The target is the putative mRNA interferase YoeB from Bacteroidota, or possibly one domain of it.

Target sequence: MYEVVLSKEAIEDYRELKHSHNAAFTKRIDRMLHQLEDTPTQGIGQPEPLKHQRSGYWSRRIDRPNRLVYRIDDETMTVRVESLIGHYED

Starting nanobody, numbered sequentially along the chain: QVQLVESGGGLVQAGGSLRLSCAASGFIFTNSVMAWYRQAPGKEREWVAAINGVIDSIRYADSVKGRFTISRDNAKNTVYLQMNSLKPEDTAVYYCNVKFFENPYRTGNYWGQGTQVTVSA

This is the structural model for those sequences.
């Protein structure tokens, strides 16, 4: 079981996405964040580990332009969410 | 400066109740995950409960579900642990913990000094 902490940027992204989208969209984001508490490598949005310069990060697809980008720290049982808006090219 | 000050511990008979408080300062309380951990003599520190200020999540260890309740008061920057139906196995030092994350170079993981809870048979 993990504690999910969002960066300042991720909190701003989260609030912006909830403000600018409908309830179904925000429910999907909330479901993703709650899944990180239990199964950070499994769930909706096709979780995948990132490679190369982003090694150690994970990504889930929120929608076409937006990705949930996070790191998993098994030593502290923590998931650190870095951003939700935008995505990097693979 | 981050400060966490626990209070409310003490000696109680089995079946009794206690309410722990953790007064917090030095960080954005609503943007943090506040948790209670406990450590019995000779054992490793174990997670008890957590309350997440951002994603509105409250979670409990299986050993305390239905007996313990975590809550927070944003106006007082305080997290509580209401402990009911206490058992001798609940005897431990209880620690308040905060985790927060500003950016990859600034993370916070801070602990209070702990408060002793002793449950007599």
């Amino acid at each position: 079981m993990y504690e999910v902490v969002l960066s300042k940027e991720a909190i701003e992204d989260y609030r912006e996405l909830k403000h600018s989208h409908n309830a179904a969209f925000t429910k999907r984001i909330d479901r993703m964040l709650h899944q990180l508490e239990d199964t950070p490598t499994q769930g909706i949005g096709q979780p995948e580990p990132l490679k190369h310069q982003r090694s150690g990060y994970w990504s889930r697809r929120i929608d076409r332009p937006n990705r949930l980008v996070y790191r998993i720290d098994d030593e502290t049982m923590t998931v650190r969410v870095e951003s939700l808006i935008g995505h990097y090219e693979d | 400066q981050v400060q966490l000050v626990e209070s409310g511990g003490g000696l109680v008979q089995a079946g009794g109740s206690l309410r722990l408080s953790c007064a917090a300062s030095g960080f954005i309380f609503t943007n943090s995950v506040m948790a209670w951990y406990r450590q019995a003599p000779g054992k490793e520190r174990e997670w008890v409960a957590a309350i997440n200020g951002v994603i509105d999540s409250i979670r409990y260890a299986d050993s305390v579900k239905g007996r313990f309740t975590i809550s927070r008061d944003n106006a007082k920057n305080t997290v509580y642990l209401q402990m009911n139906s206490l058992k001798p196995e609940d005897t431990a030092v209880y620690y308040c913990n905060v985790k927060f994350f500003e950016n990859p170079y600034r993370t916070g993981n801070y602990w209070g000094q702990g408060t002793q809870v002793t449950v007599s048979a």

All structures and outcomes here are computed rather than measured, so every statement about binding is a prediction from a modeled interface.

What happens when the binder's CDR2 takes the replacement p.Asn52Val?

Result: The candidate ranks far worse, and the starting design remains the parent sequence. Asn52 hydrogen-bonds to the backbone of target Val4, whereas valine has no polar group to offer and only grazes Val4 and Glu37. Nearby, binder Val54 leaves target Tyr14, and binder Ile55 trades His34 for Tyr14. The asparagine probably helps hold the loop in position.

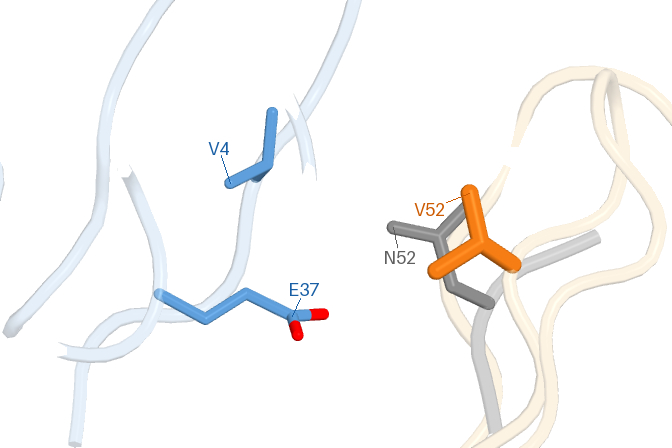
The replacement p.Asn52Val beside target Val4 and Glu37, with the old side chain in gray, the new one in orange and target residues in blue. Only one of the repeated predictions is pictured each time, with dashes for its possible hydrogen bonds; the text follows the consensus of the predictions, so the two can differ.

How does p.Ala35Ser, in the binder's CDR1, compare?

Result: Predicted affinity is essentially unchanged, and alanine stays. Ala35 only brushes target Glu3, while the serine hydroxyl forms a hydrogen bond to it. Such a bond may do little more than repay the cost of taking both groups out of water.

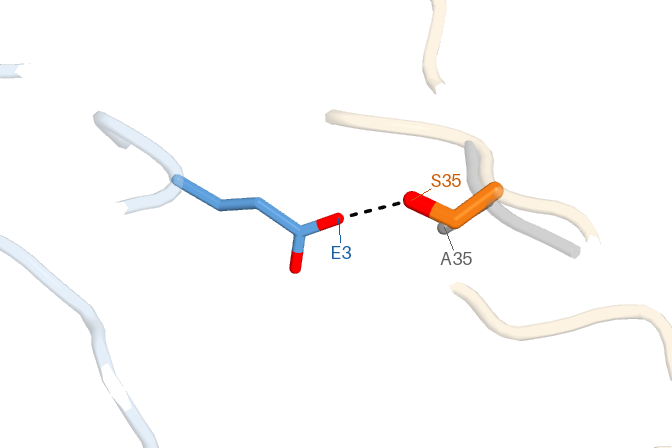
The replacement p.Ala35Ser with target Glu3.

What does p.Phe101Val do in the binder's CDR3?

Result: The candidate ranks better and becomes the parent sequence. Phe101 lies against target Val5, Leu6, Ser7, Arg80, Val81 and Glu82, and the smaller valine keeps this patch except for Val81 and Glu82. The backbone of binder Asn103, Pro104 and Arg106 now hydrogen-bonds to target Arg80. Binder Glu102 loses its backbone bond to target Lys8, and binder Val33 comes away from target Val5. The benefit may come from the loop settling around Arg80.

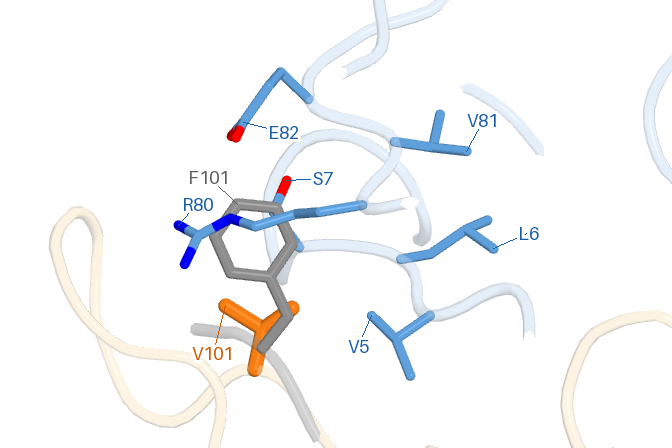
The replacement p.Phe101Val with target Val5, Leu6, Ser7, Arg80, Val81 and Glu82.

What follows from reversing a charge in CDR3 with p.Lys99Asp?

Result: The replacement is predicted to be severely damaging and is dropped. Binder Lys99 rests against target Glu3 and Thr78 and forms a salt bridge with Glu3. With aspartate, the complex cannot be modeled reliably, so its contacts are unknown. A short, negative side chain would plausibly both lose the packing and repel Glu3.

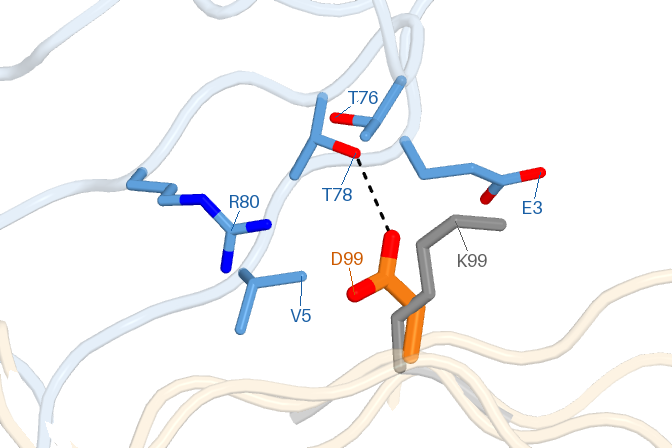
The replacement p.Lys99Asp with target Glu3, Val5, Thr76, Thr78 and Arg80.

How does the binder fare with p.Arg59Lys in CDR2?

Result: Its ranking holds steady, and the parent sequence keeps arginine. Arg59 touches target Met1 and forms salt bridges with Glu37 and Asp38. Lysine keeps the Met1 contact and the Asp38 bridge but simply rests against Glu37, while binder Val33 regains target Val5. Either long, positive side chain appears to suit this acidic patch.

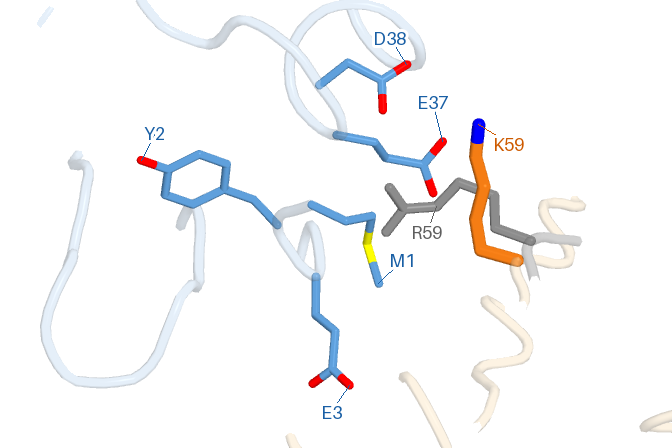
The replacement p.Arg59Lys with target Met1, Tyr2, Glu3, Glu37 and Asp38.

What is the effect of p.Val54Ile, also in CDR2?

Result: The replacement is predicted to be tolerated, without a gain, and is left behind. Binder Val54 sits against target Leu6, Ile11 and Tyr14. Isoleucine holds on to Leu6 and Ile11 but loses Tyr14. Both branched, nonpolar residues seem to fit this hydrophobic surface, and the extra carbon finds no new partner.

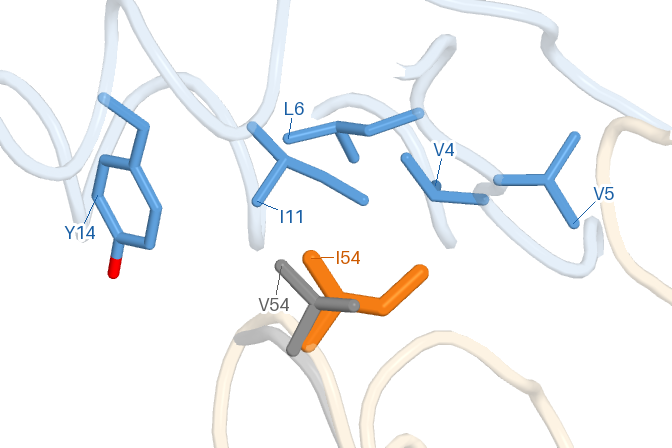
The replacement p.Val54Ile with target Val4, Val5, Leu6, Ile11 and Tyr14.

Where does p.Pro104Gln, in the binder's CDR3, leave the ranking?

Result: The candidate is level with the parent sequence, which keeps proline. Pro104 hydrogen-bonds to target Arg80 through its backbone, and glutamine does the same. Any amino acid supplies a backbone carbonyl, and the loop apparently presents it without needing proline's rigid ring.

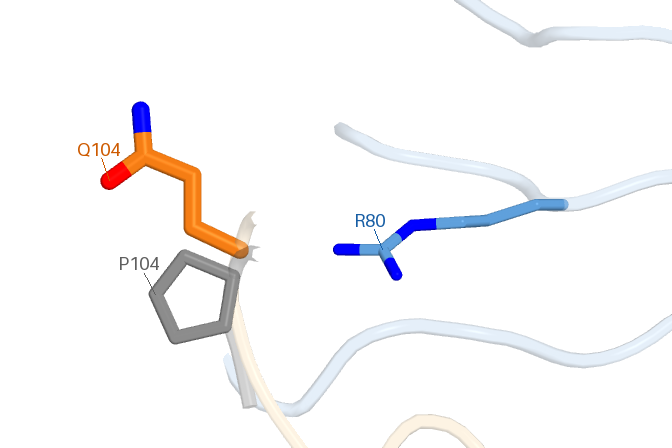
The replacement p.Pro104Gln with target Arg80.

What comes of p.Ile55Leu in the binder's CDR2?

Result: Predicted affinity hardly moves, so isoleucine is retained. Ile55 lies against target Leu33, His34 and Glu37, and its backbone hydrogen-bonds to His34. Leucine keeps Leu33 but exchanges the others for Val4 and Tyr14. In this setting, the new nonpolar contacts seem to offset what is lost.

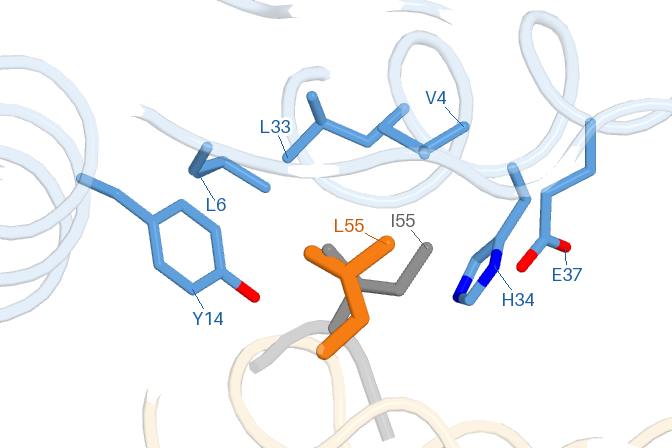
The replacement p.Ile55Leu with target Val4, Leu6, Tyr14, Leu33, His34 and Glu37.

How does adding a side chain to CDR2 with p.Gly53Leu turn out?

Result: Predicted affinity rises, and the parent sequence now carries Leu53 along with Val101. Neither glycine nor leucine at this binder position makes a lasting contact with the target, though binder Ile55 gains contact with target Tyr14. Leucine may restrict the flexible loop to a useful shape, but the contacts alone do not establish the cause.

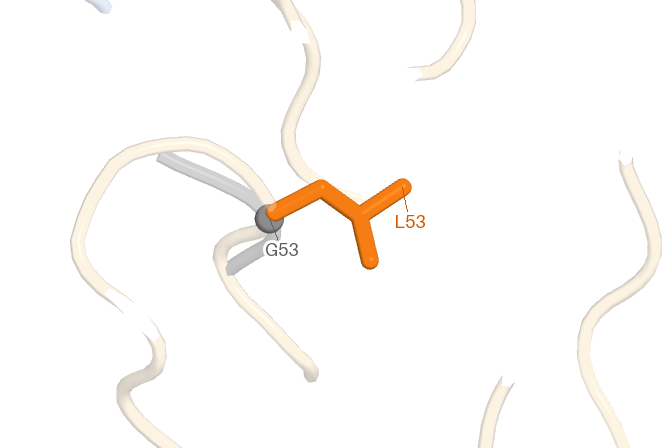
The replacement p.Gly53Leu, with no target residue near enough to be drawn.

What about p.Arg106Lys in the binder's CDR3?

Result: The candidate ranks about the same and is not carried forward. Binder Arg106 meets target Arg80 through a backbone hydrogen bond, which lysine preserves. The replacement keeps the positive charge and alters only a side chain that seems to take little part in the interface.

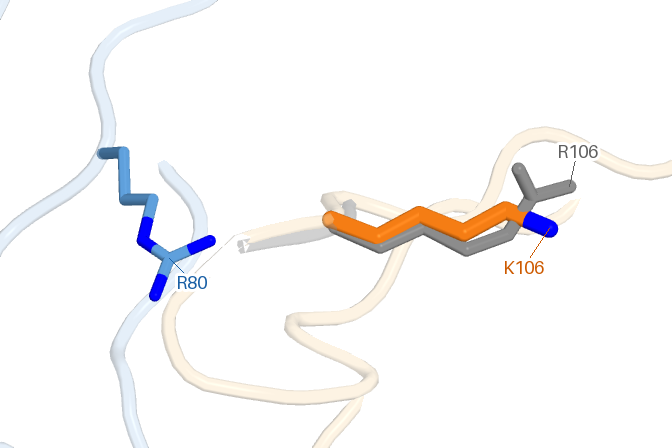
The replacement p.Arg106Lys with target Arg80.

What does an acidic residue bring to CDR3 in p.Val101Asp?

Result: The replacement is predicted to be neutral, and Val101 stays. Valine packs against target Val5, Leu6, Ser7 and Arg80. Aspartate retains only the Ser7 packing, but forms a salt bridge with Arg80 and a hydrogen bond to the backbone of Lys8. Elsewhere, binder Pro104 and Arg106 lose their backbone bonds to Arg80, while binder Asn31 bonds to target Arg15 and binder Thr107 reaches target Val5. These gains and losses appear to cancel.

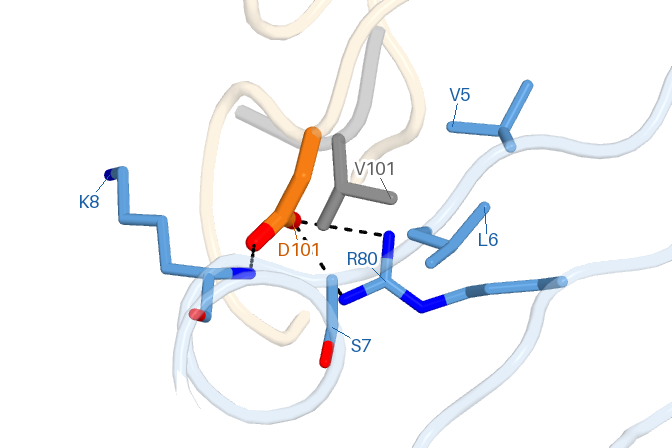
The replacement p.Val101Asp with target Val5, Leu6, Ser7, Lys8 and Arg80.

How does removing a CDR3 charge with p.Arg106Met affect the binder?

Result: The ranking shows no real change, and arginine remains. Methionine makes the same backbone hydrogen bond to target Arg80, although neighboring binder Thr107 loses its own bond to that residue. A positive charge at position 106 appears dispensable.

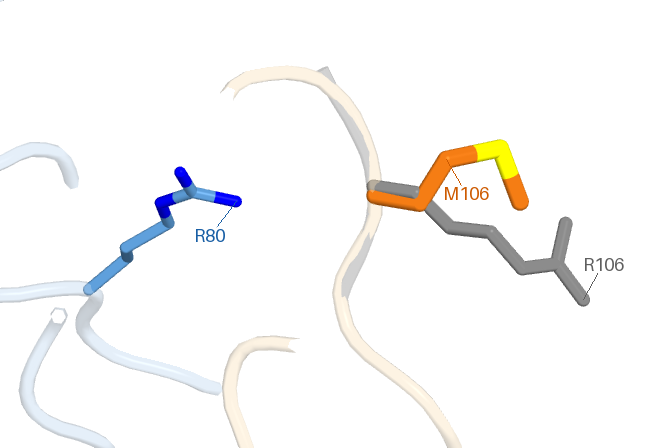
The replacement p.Arg106Met with target Arg80.

What happens with p.Val101Tyr in the binder's CDR3?

Result: The replacement is predicted to be advantageous and joins Leu53 in the parent sequence. Tyrosine keeps valine's contacts with target Val5, Leu6, Ser7 and Arg80, and extends to Glu82, with which it forms a hydrogen bond. Binder Thr107 gains packing against target Val5 and Thr76 and a hydrogen bond to Thr78, while binder Asn103 and Arg106 give up their backbone bonds to Arg80. Phenylalanine also reached Glu82, yet ranked below valine in an earlier background. This suggests that the hydroxyl and the loop's adjustment matter more than bulk.

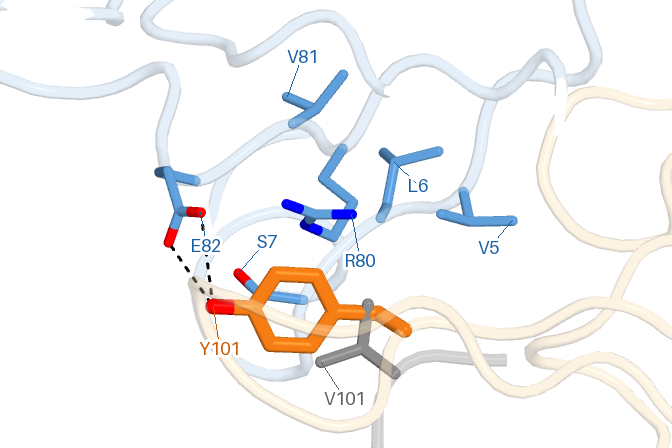
The replacement p.Val101Tyr with target Val5, Leu6, Ser7, Arg80, Val81 and Glu82.

How does the charge reversal p.Arg106Glu in CDR3 fare?

Result: Predicted affinity stays about where it was, and the parent sequence is unaltered. Binder Arg106 now makes only glancing contact with target Arg80, and so does glutamate, which forms no salt bridge despite its complementary charge. With lysine and methionine also tolerated, this side chain seems to contribute little.

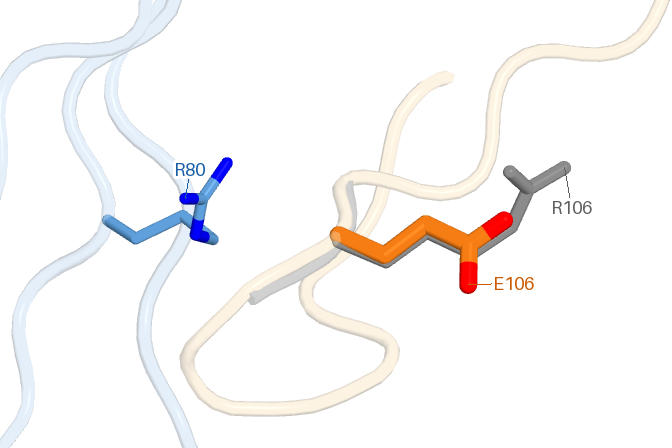
The replacement p.Arg106Glu with target Arg80.

What does an aromatic ring do in CDR2 with p.Ile55Phe?

Result: The candidate ties with the parent sequence and is set aside. Binder Ile55 now touches target Tyr14 and Leu33. Phenylalanine keeps both and spreads onto Val4, Leu6, His34 and Glu37, while binder Thr107 loses target Thr76. There is evidently room for the ring, but the wider contact brings no predicted benefit.

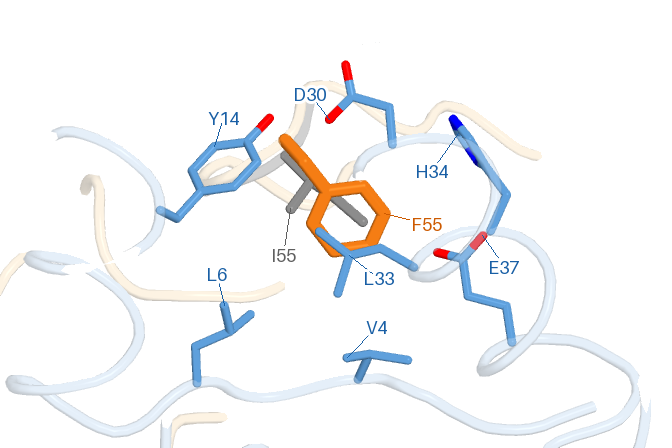
The replacement p.Ile55Phe with target Val4, Leu6, Tyr14, Asp30, Leu33, His34 and Glu37.

How does p.Ile55Leu compare now that the binder carries Leu53 and Tyr101?

Result: Predicted affinity falls sharply, and Ile55 is kept. Leucine touches the same target residues as isoleucine, Tyr14 and Leu33, so the local contacts do not explain the drop. The losses appear in CDR3, where binder Pro104 gives up its backbone bond to target Arg80 and binder Thr107 leaves target Val5 and Thr76. The whole binder may sit slightly differently. Since this replacement was tolerated earlier, its effect seems to depend on the surrounding sequence.

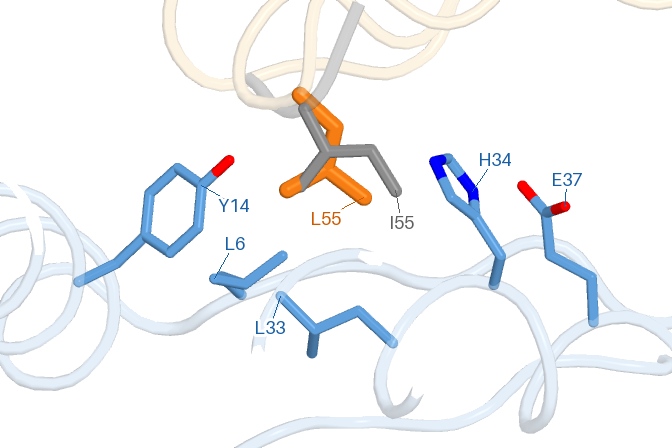
The replacement p.Ile55Leu with target Leu6, Tyr14, Leu33, His34 and Glu37.

The best design overall carries p.Gly53Leu and p.Phe101Tyr, the latter reached by way of valine. It ranks far better than the starting design, and its interface is modeled with confidence.

Final sequence: QVQLVESGGGLVQAGGSLRLSCAASGFIFTNSVMAWYRQAPGKEREWVAAINLVIDSIRYADSVKGRFTISRDNAKNTVYLQMNSLKPEDTAVYYCNVKFYENPYRTGNYWGQGTQVTVSA

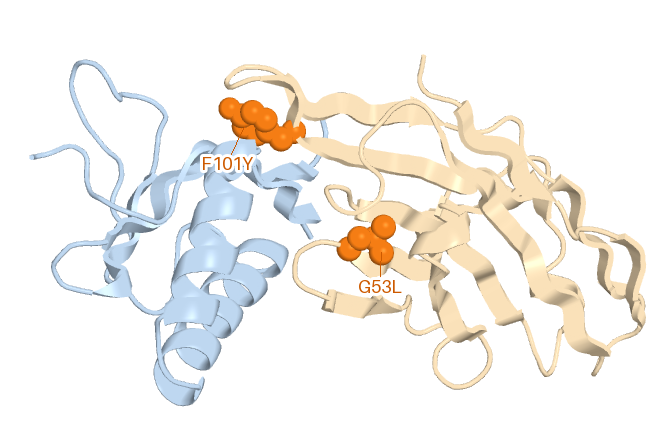
The whole final complex, with the target in pale blue, the binder in pale orange and the side chains that differ from the start as orange spheres.

What, then, does this target want from a binder?

In CDR2, the predictions favor asparagine at position 52, bonding to the backbone of target Val4, and leucine over glycine at 53, perhaps for loop shape. Positions 54 and 55 suit nonpolar side chains against target Leu6, Ile11, Tyr14 and Leu33, with valine and isoleucine, respectively, as dependable choices. At 59, arginine or lysine complements target Glu37 and Asp38. Binder Asn31, Val33, Trp47 and Ser57 also meet the target, but their importance is untested.

In CDR3, the predictions favor keeping Lys99 against target Glu3 and Thr78, although its salt bridge is absent from the final model. Position 101 does best with tyrosine, which covers target Val5 to Ser7 and Arg80 and hydrogen-bonds to Glu82. Thr107, never varied, bonds to target Thr78 and Arg80. Positions 104 and 106, which act through the backbone if at all, accept the side chains tried.

The replacements to avoid, on these predictions, are valine at 52, aspartate at 99, and leucine at 55 once Leu53 and Tyr101 are present. An added hydrogen bond or a larger contact patch does not by itself raise predicted affinity, and a replacement tolerated in one parent sequence needs checking again in another.